# Mutating a helical minibinder against a melon protein

The target is a putative plant transposon protein domain-containing protein from Cucumis melo, possibly a single domain of it: MSIMNLIHKAGLKKTISNVGPFYPQLIREFIVNLPDEFNDPSSADYHTVHIRGFKFVISPAVINGFLGNTVDIDCSPSCPTTKVLANVLSGGTLSTWLVNGIPTAALSVKYAILHKIGIANWFPSLHASSIFVALGTFLYQICNSDKVDTGAFIYNQLLRHVGSFGVKVPIAFSRLFSSLLLHLNGAVLTASDAPGPEPKTIALSYRLFQGSHMPDIDHDLATRIINSLTAESHALTNSITLLSERRLEVDALIRHLKSSALSTSRQQPSSG

The starting binder is an 80-residue minibinder: GSEERKALKEIVLDILFAIFLQRLNDFFDDDDDDDGDDEEKLEEVQDFSILFFDLYFALEDNDDPSVAQMIQALQTLASF

Co-folded model of the target and the binder:
């Protein structure tokens, strides 16, 4: 199954595309107002946050409802052991989870690509040298389970901000949460709120796909464009696939040579 | 015709994805320097990712996109 089809199947489209306006002040108040007992089922504050005098209940179920996701109550998402996770994510070349996670060089091509998408969109981090258990488990579920609880994953990202004093954690899903809060109660937005700067790309996307006054290109020009783009697509796709596979092959060979007790040892850590 | 544009659409979607993966690799080809610019880089990565997925899904959901729309999507992403 292609990576884009896996994203569709997991119900992740609304987390990464057609996100609504960003309201920076609203989101900062949302994060700051999360009570310390936000995730404590015995607390009156459980799943509850007050913003500008309004009460919001934010739970995995509420987030899934907003996303239009149906979580199958007959089945739980897979929670693999770290041994299974290491083996699957590495395409069978590893059988144990390393102290710092699985190095990206050891990931299969599919999981290496999904990891980069994940740290850009779902688990923000520039530390991309290895994959952590939380993201690895989520990616495993996307690929190997019909039952991905996307709302629970998003909720868990929100929990990273509860009681997180002095630690600067990027706010995942800030545009999604802006839209969610307005969906739950649009009265929370005041006349003093201004949307944050639109990404310079949203205006271009709007214009690109709004009704068309662009003339159709004749068949001869279309044929030349198709031939040129076909060649470029082939070259780009092959280059990306080849480089990813070659890196994994080289890393596997290095591990094999080290395990075969060669007299020459590599004293320096390999960078790739 | 319409079949030619459908075939071109699939090729353009593949090229958009390839551009996306190449640029993601560039963003994460970092020396692990944990300086104070990490948030700004993460915002740039997120903006690029939003652009890609907006272009990809809008094009995928359009059953008959014009060639001009497809070329502009490629140019927009490539020029980020």

The site combines a greasy patch around the target's Met4, Ile16, Ile113 and Ile117 with polar residues such as Lys13, Ser17, Asn121 and Arg175. All three binder helices initially touch the target. Every structure and binding effect here is computed, not measured.

## 1. Asp54Ser/Phe57Leu

Asp54Ser/Phe57Leu seems to diminish predicted affinity sharply, and the starting design remains the current lead. In helix 2, Asp54 hydrogen-bonds to the target's Ser17 and Asn18 backbone, while Phe57 covers its Met4, Lys13, Ile16 and Ser17. The smaller replacements may not reach these partners, but the candidate cannot be placed reliably enough to tell.

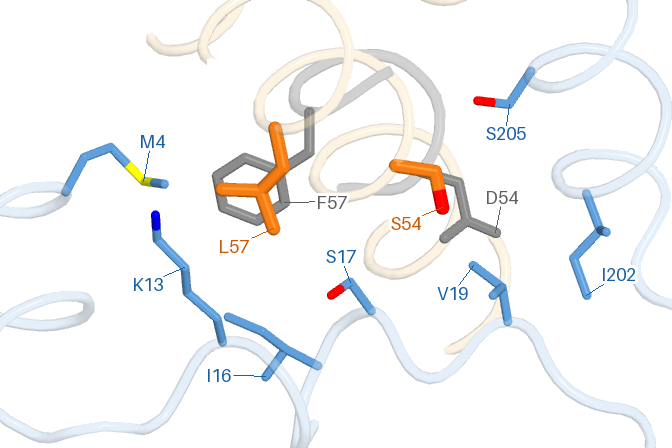
Asp54Ser/Phe57Leu near target Met4, Lys13, Ile16 and Ser17, with old side chains gray, new ones orange and target residues blue. Throughout, dashed lines are the polar contacts of just the one model drawn; the text goes by what most predictions agree on, which may be fewer bonds.

## 2. Leu21Trp/Ile71Ala

Following Leu21Trp/Ile71Ala, the target is predicted to be bound better, and both mutations are carried forward. In helix 1, Trp21 keeps leucine's contact with target Ile113 and adds Lys116, whose long aliphatic stem suits a broad ring. In helix 3, Ala71 gives up target Ile225. The binder shifts, bringing its Ile15, Phe17 and Glu43 against the target's Leu236, Ile113 and Phe22, respectively. Either mutation could contribute.

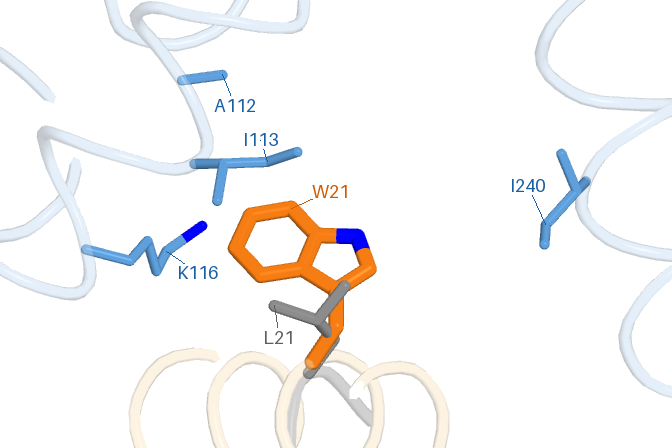
Leu21Trp beside target Ala112, Ile113 and Lys116.

## 3. Ala18Asn/Ile50Pro

Adding Ala18Asn/Ile50Pro should make binding much weaker than the current lead's. Binder position 18 has no lasting contact either way. Ile50 lies against target Val19 and Arg175, whereas proline keeps only Arg175 and, lacking an amide hydrogen, may distort helix 2. The binder's Leu42 also loses target Pro124.

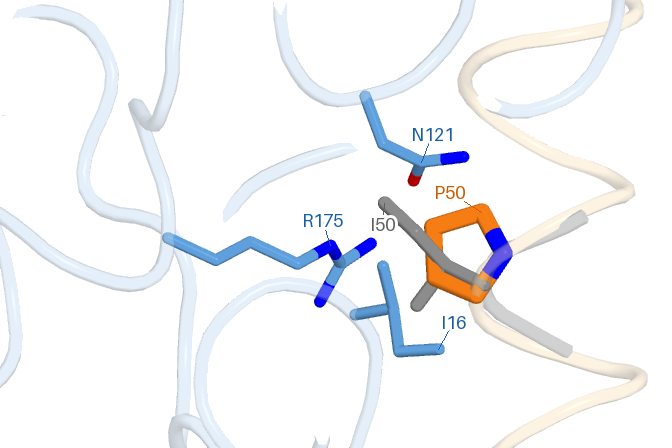
Ile50Pro near target Ile16, Asn121 and Arg175, with the old binder overlaid on the new pose.

## 4. Ile15Val/Phe20Leu

Under Ile15Val/Phe20Leu, the modelled interface becomes far weaker. Val15 trades target Leu236 for Leu229, and Leu20 still meets target Ile117, as phenylalanine did. Both helix 1 side chains shrink, so looser hydrophobic packing is a plausible cause.

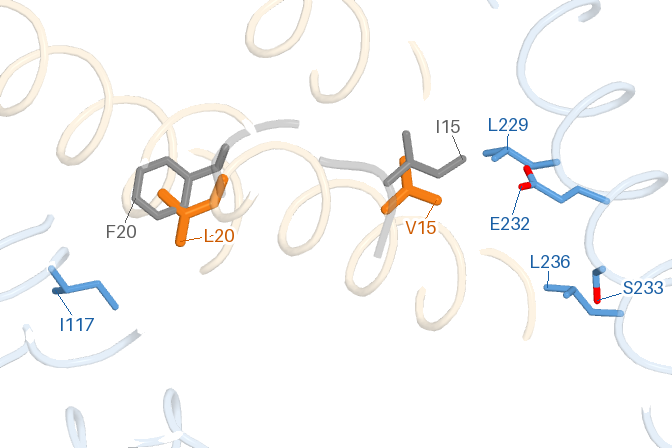
Ile15Val/Phe20Leu with target Ile117, Leu229 and Leu236.

## 5. Leu8Ile/Leu42Ile

When Leu8Ile/Leu42Ile is introduced, the predicted complex is weaker. Ile8 gains a contact with target Ile226. However, Leu42 in helix 2 nestles against the target's Pro124, Ser125, Leu126 and Pro170, and isoleucine retains only the last two. Branching closer to the backbone probably fits these loops less well.

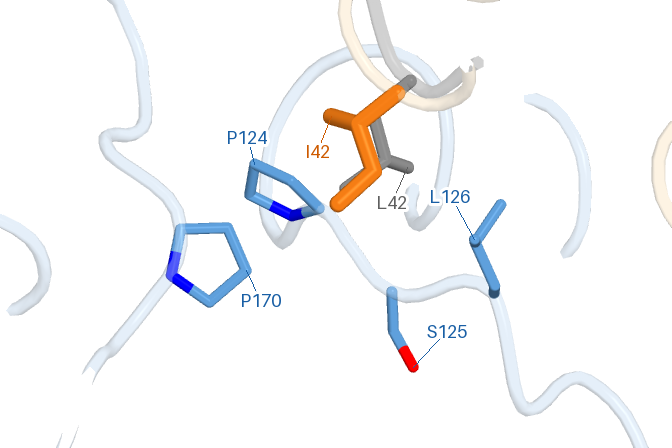
Leu42Ile against target Pro124, Ser125, Leu126 and Pro170.

## 6. Gln46Lys/Leu55Met

Gln46Lys/Leu55Met seems to cut computed affinity severely. In helix 2, Gln46 hydrogen-bonds to target Arg175, while Leu55 has no regular partner. Lysine cannot accept that bond and brings like charges together, which may be why no dependable binding position emerges.

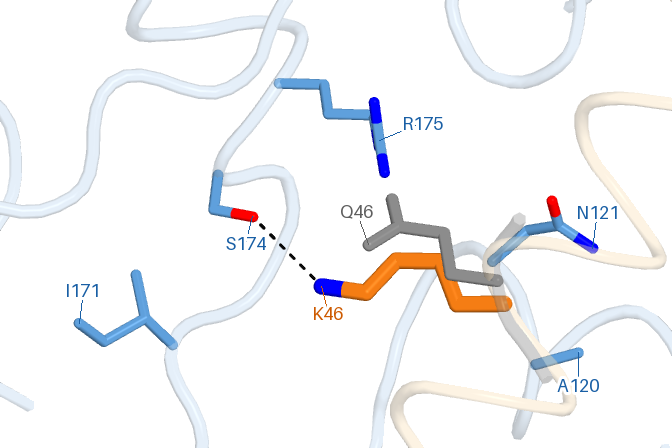
Gln46Lys near target Asn121, Ser174 and Arg175.

## 7. Trp21Leu/Gln69Glu

Following Trp21Leu/Gln69Glu, the target is expected to be bound far worse than by the current lead. Restoring leucine keeps target Ile113 but loses Lys116, and the binder's Phe17 slips off Ile113. Binder position 69 holds no consistent contact in either form, although its new charge could still matter.

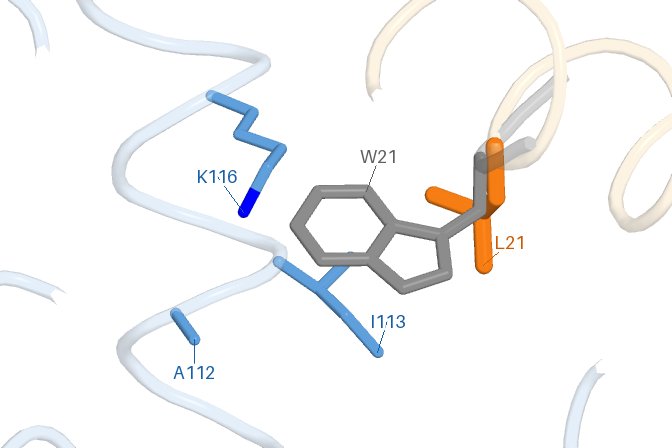
Trp21Leu beside target Ala112, Ile113 and Lys116.

## 8. Ile50Phe/Phe52Trp

Adding Ile50Phe/Phe52Trp should weaken binding greatly. Phe50 keeps target Val19 and Arg175 and adds Ile16, while Trp52 stays on target Met4. The binder moves, gaining other contacts but leaving the target's Leu236 and Phe22. The contacts do not clearly explain the loss, though the extra bulk may seat helix 2 poorly.

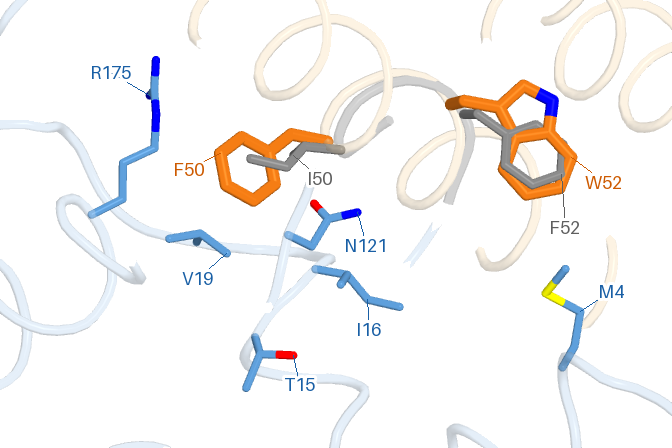
Ile50Phe/Phe52Trp near target Met4, Ile16, Val19 and Arg175, with the old binder superimposed on the new pose.

## 9. Trp21Leu/Gln72Ala

Under Trp21Leu/Gln72Ala, the interface is predicted to become weaker. Leu21 again touches target Ile113 without reaching Lys116, and binder position 72 has no stable contact before or after. Both reversions to leucine fare worse, which supports a role for Trp21, although neither tests it alone.

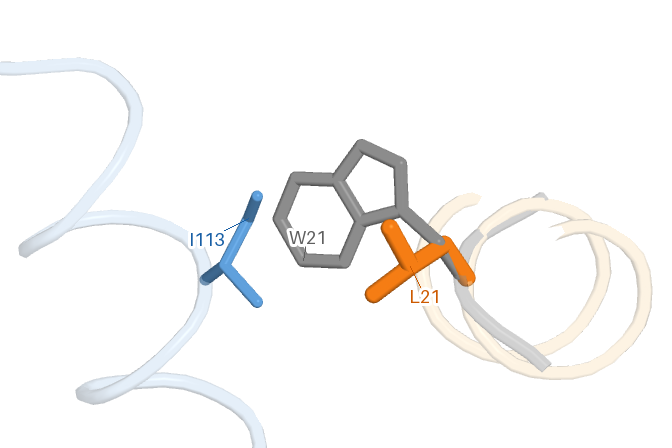
Trp21Leu beside target Ile113, with the old binder overlaid on the new pose.

## 10. Leu8Gln/Asp54Gln

When Leu8Gln/Asp54Gln is introduced, the modelled complex is much weaker. Neither residue at binder position 8 engages the target consistently. Gln54 rests against target Ser17 and Ile202 but loses aspartate's hydrogen bonds to Ser17 and the Asn18 backbone. Together with the earlier serine, this suggests that aspartate's length and charge suit the spot.

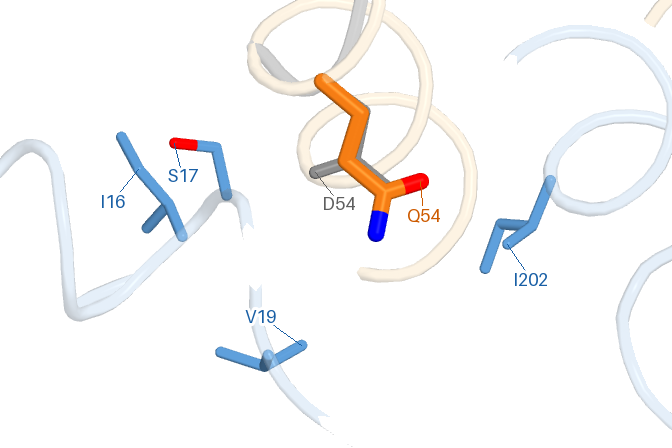
Asp54Gln near target Ser17, Val19 and Ile202, with the old binder superimposed on the new pose.

## 11. Ile11Val/Phe28Met

Ile11Val/Phe28Met seems to lower predicted affinity substantially. Binder position 11 lacks a persistent partner either way. In helix 1, Phe28 spans the target's Lys116, Ile119, Leu126 and Ala128. Methionine keeps the first two and adds Ala120 but loses the loop residues, so a flat ring probably bridges helix and loop better than a flexible chain.

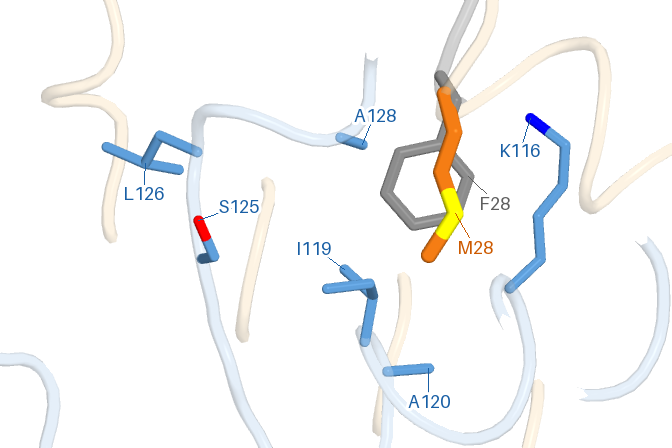
Phe28Met among target Lys116, Ile119, Ala120, Leu126 and Ala128.

## 12. Ile50Tyr/Phe53Tyr

Following Ile50Tyr/Phe53Tyr, the target is predicted to be bound far less well, and the binder's placement becomes uncertain. Phe53 sits among the target's Met4, Ile7, Ile16 and Ile117, where a hydroxyl could be buried without a partner. Tyr50 may also be too large for isoleucine's place against target Val19 and Arg175.

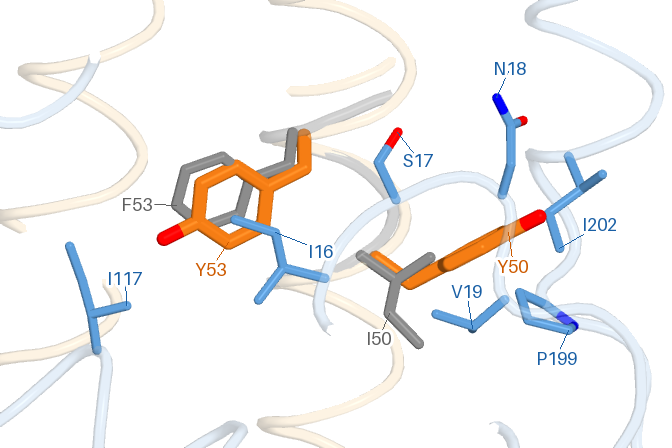
Ile50Tyr/Phe53Tyr near target Ile16, Val19 and Ile117, with the candidate overlaid on the earlier pose.

## 13. Val45Ile/Val67Ile

Adding Val45Ile/Val67Ile should make binding tighter, and this candidate becomes the current lead. In helix 2, Ile45 meets target Ala120 as valine did, perhaps filling the space better with its extra carbon. Position 67 in helix 3 has no sustained contact either way. The binder shifts and its Ile15 leaves target Leu236, so the contacts alone do not explain the gain.

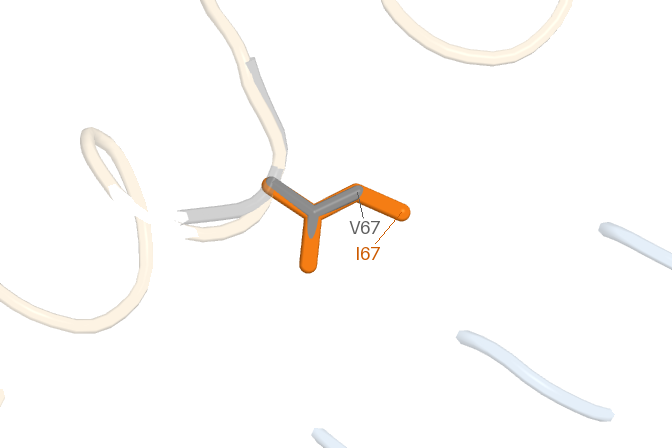
Val67Ile, with the old binder overlaid on the new pose and no target residue close enough to draw.

## 14. Glu4Met/Phe57Gln

Under Glu4Met/Phe57Gln, the computed interface becomes far weaker, with no trustworthy arrangement of the complex. The binder's Glu4 has no firm contact to lose, but Phe57 lies across target Lys13, Ile16 and Ser17. Glutamine, like leucine earlier, lacks the aromatic face that this surface appears to favor.

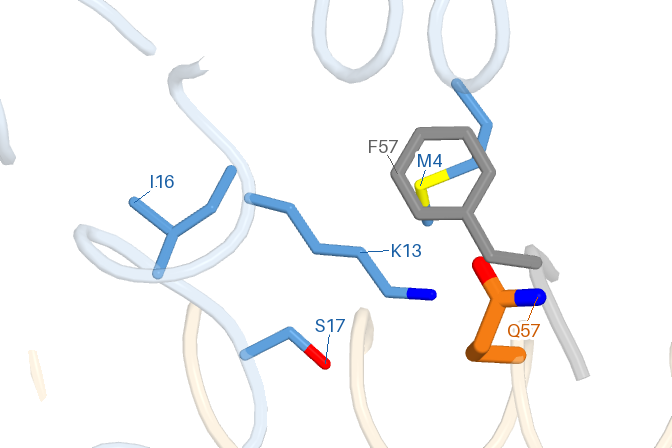
Phe57Gln near target Met4, Lys13, Ile16 and Ser17.

## 15. Ala7Tyr/Ser49Asp

When Ala7Tyr/Ser49Asp is introduced, the complex is expected to be much weaker, and its geometry is left unresolved. The binder's Ala7 makes no regular contact, while Ser49 in helix 2 hydrogen-bonds to target Asn121. A larger, charged aspartate may not fit there, though the bulky tyrosine could also interfere.

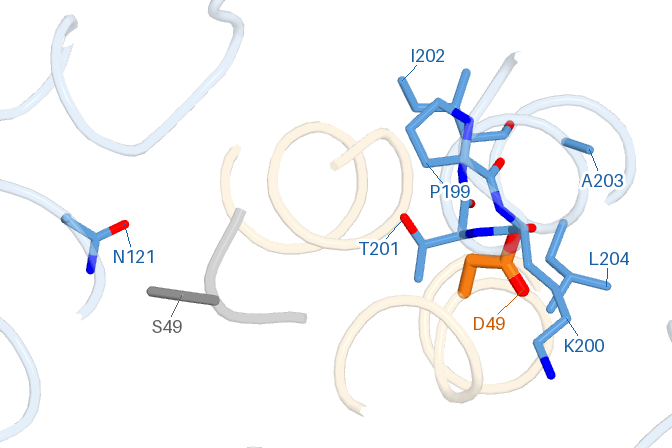
Ser49Asp near target Asn121, Thr201 and Ile202, with the candidate overlaid on the earlier pose.

## The final design

Candidate 13 is the overall best, carrying Leu21Trp/Val45Ile/Val67Ile/Ile71Ala. It is predicted to bind far better than the starting design, with a confidently modelled interface.

Its sequence is: GSEERKALKEIVLDILFAIFWQRLNDFFDDDDDDDGDDEEKLEEIQDFSILFFDLYFALEDNDDPSIAQMAQALQTLASF

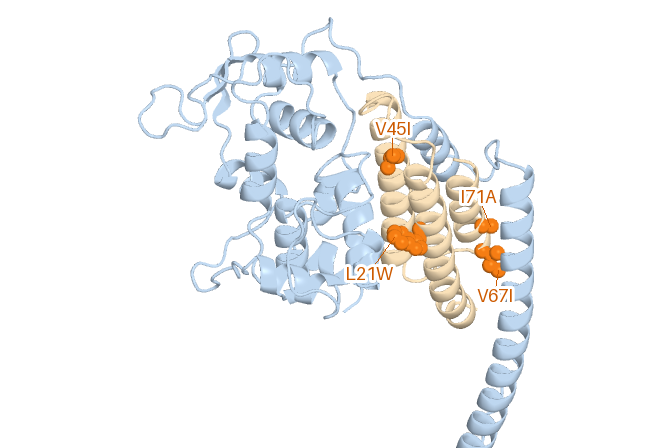
The final complex, with the target pale blue, the binder pale orange and side chains that differ from the start as orange spheres.

## What this target wants

The predictions favor an interface carried by binder helices 1 and 2, although paired mutations make each position's role an inference. Helix 1 wants large aromatics: Phe17, Phe20, Trp21 and Phe28 cover the target's surface from Ile113 to Ala128. In helix 2, Phe52, Phe53, Tyr56 and Phe57 gather on the target's Met4 and Ile16 patch. Leu42, Ile45 and Ile50 supply aliphatic shapes against target Pro124, Ala120 and Val19, respectively.

The favored polar contacts pair the binder's Ser49 with target Asn121 and Asp54 with target Ser17 and Asn18. Salt bridges link binder Glu43 and Asp47 to target Arg175, and binder Asp61 to target Lys13.

The predictions argue against shrinking the aromatics, putting proline or rings at 50, adding a hydroxyl at 53, replacing Ser49 or Asp54, and placing positive charge near target Arg175. They favor well-fitted side chains over simply adding contacts.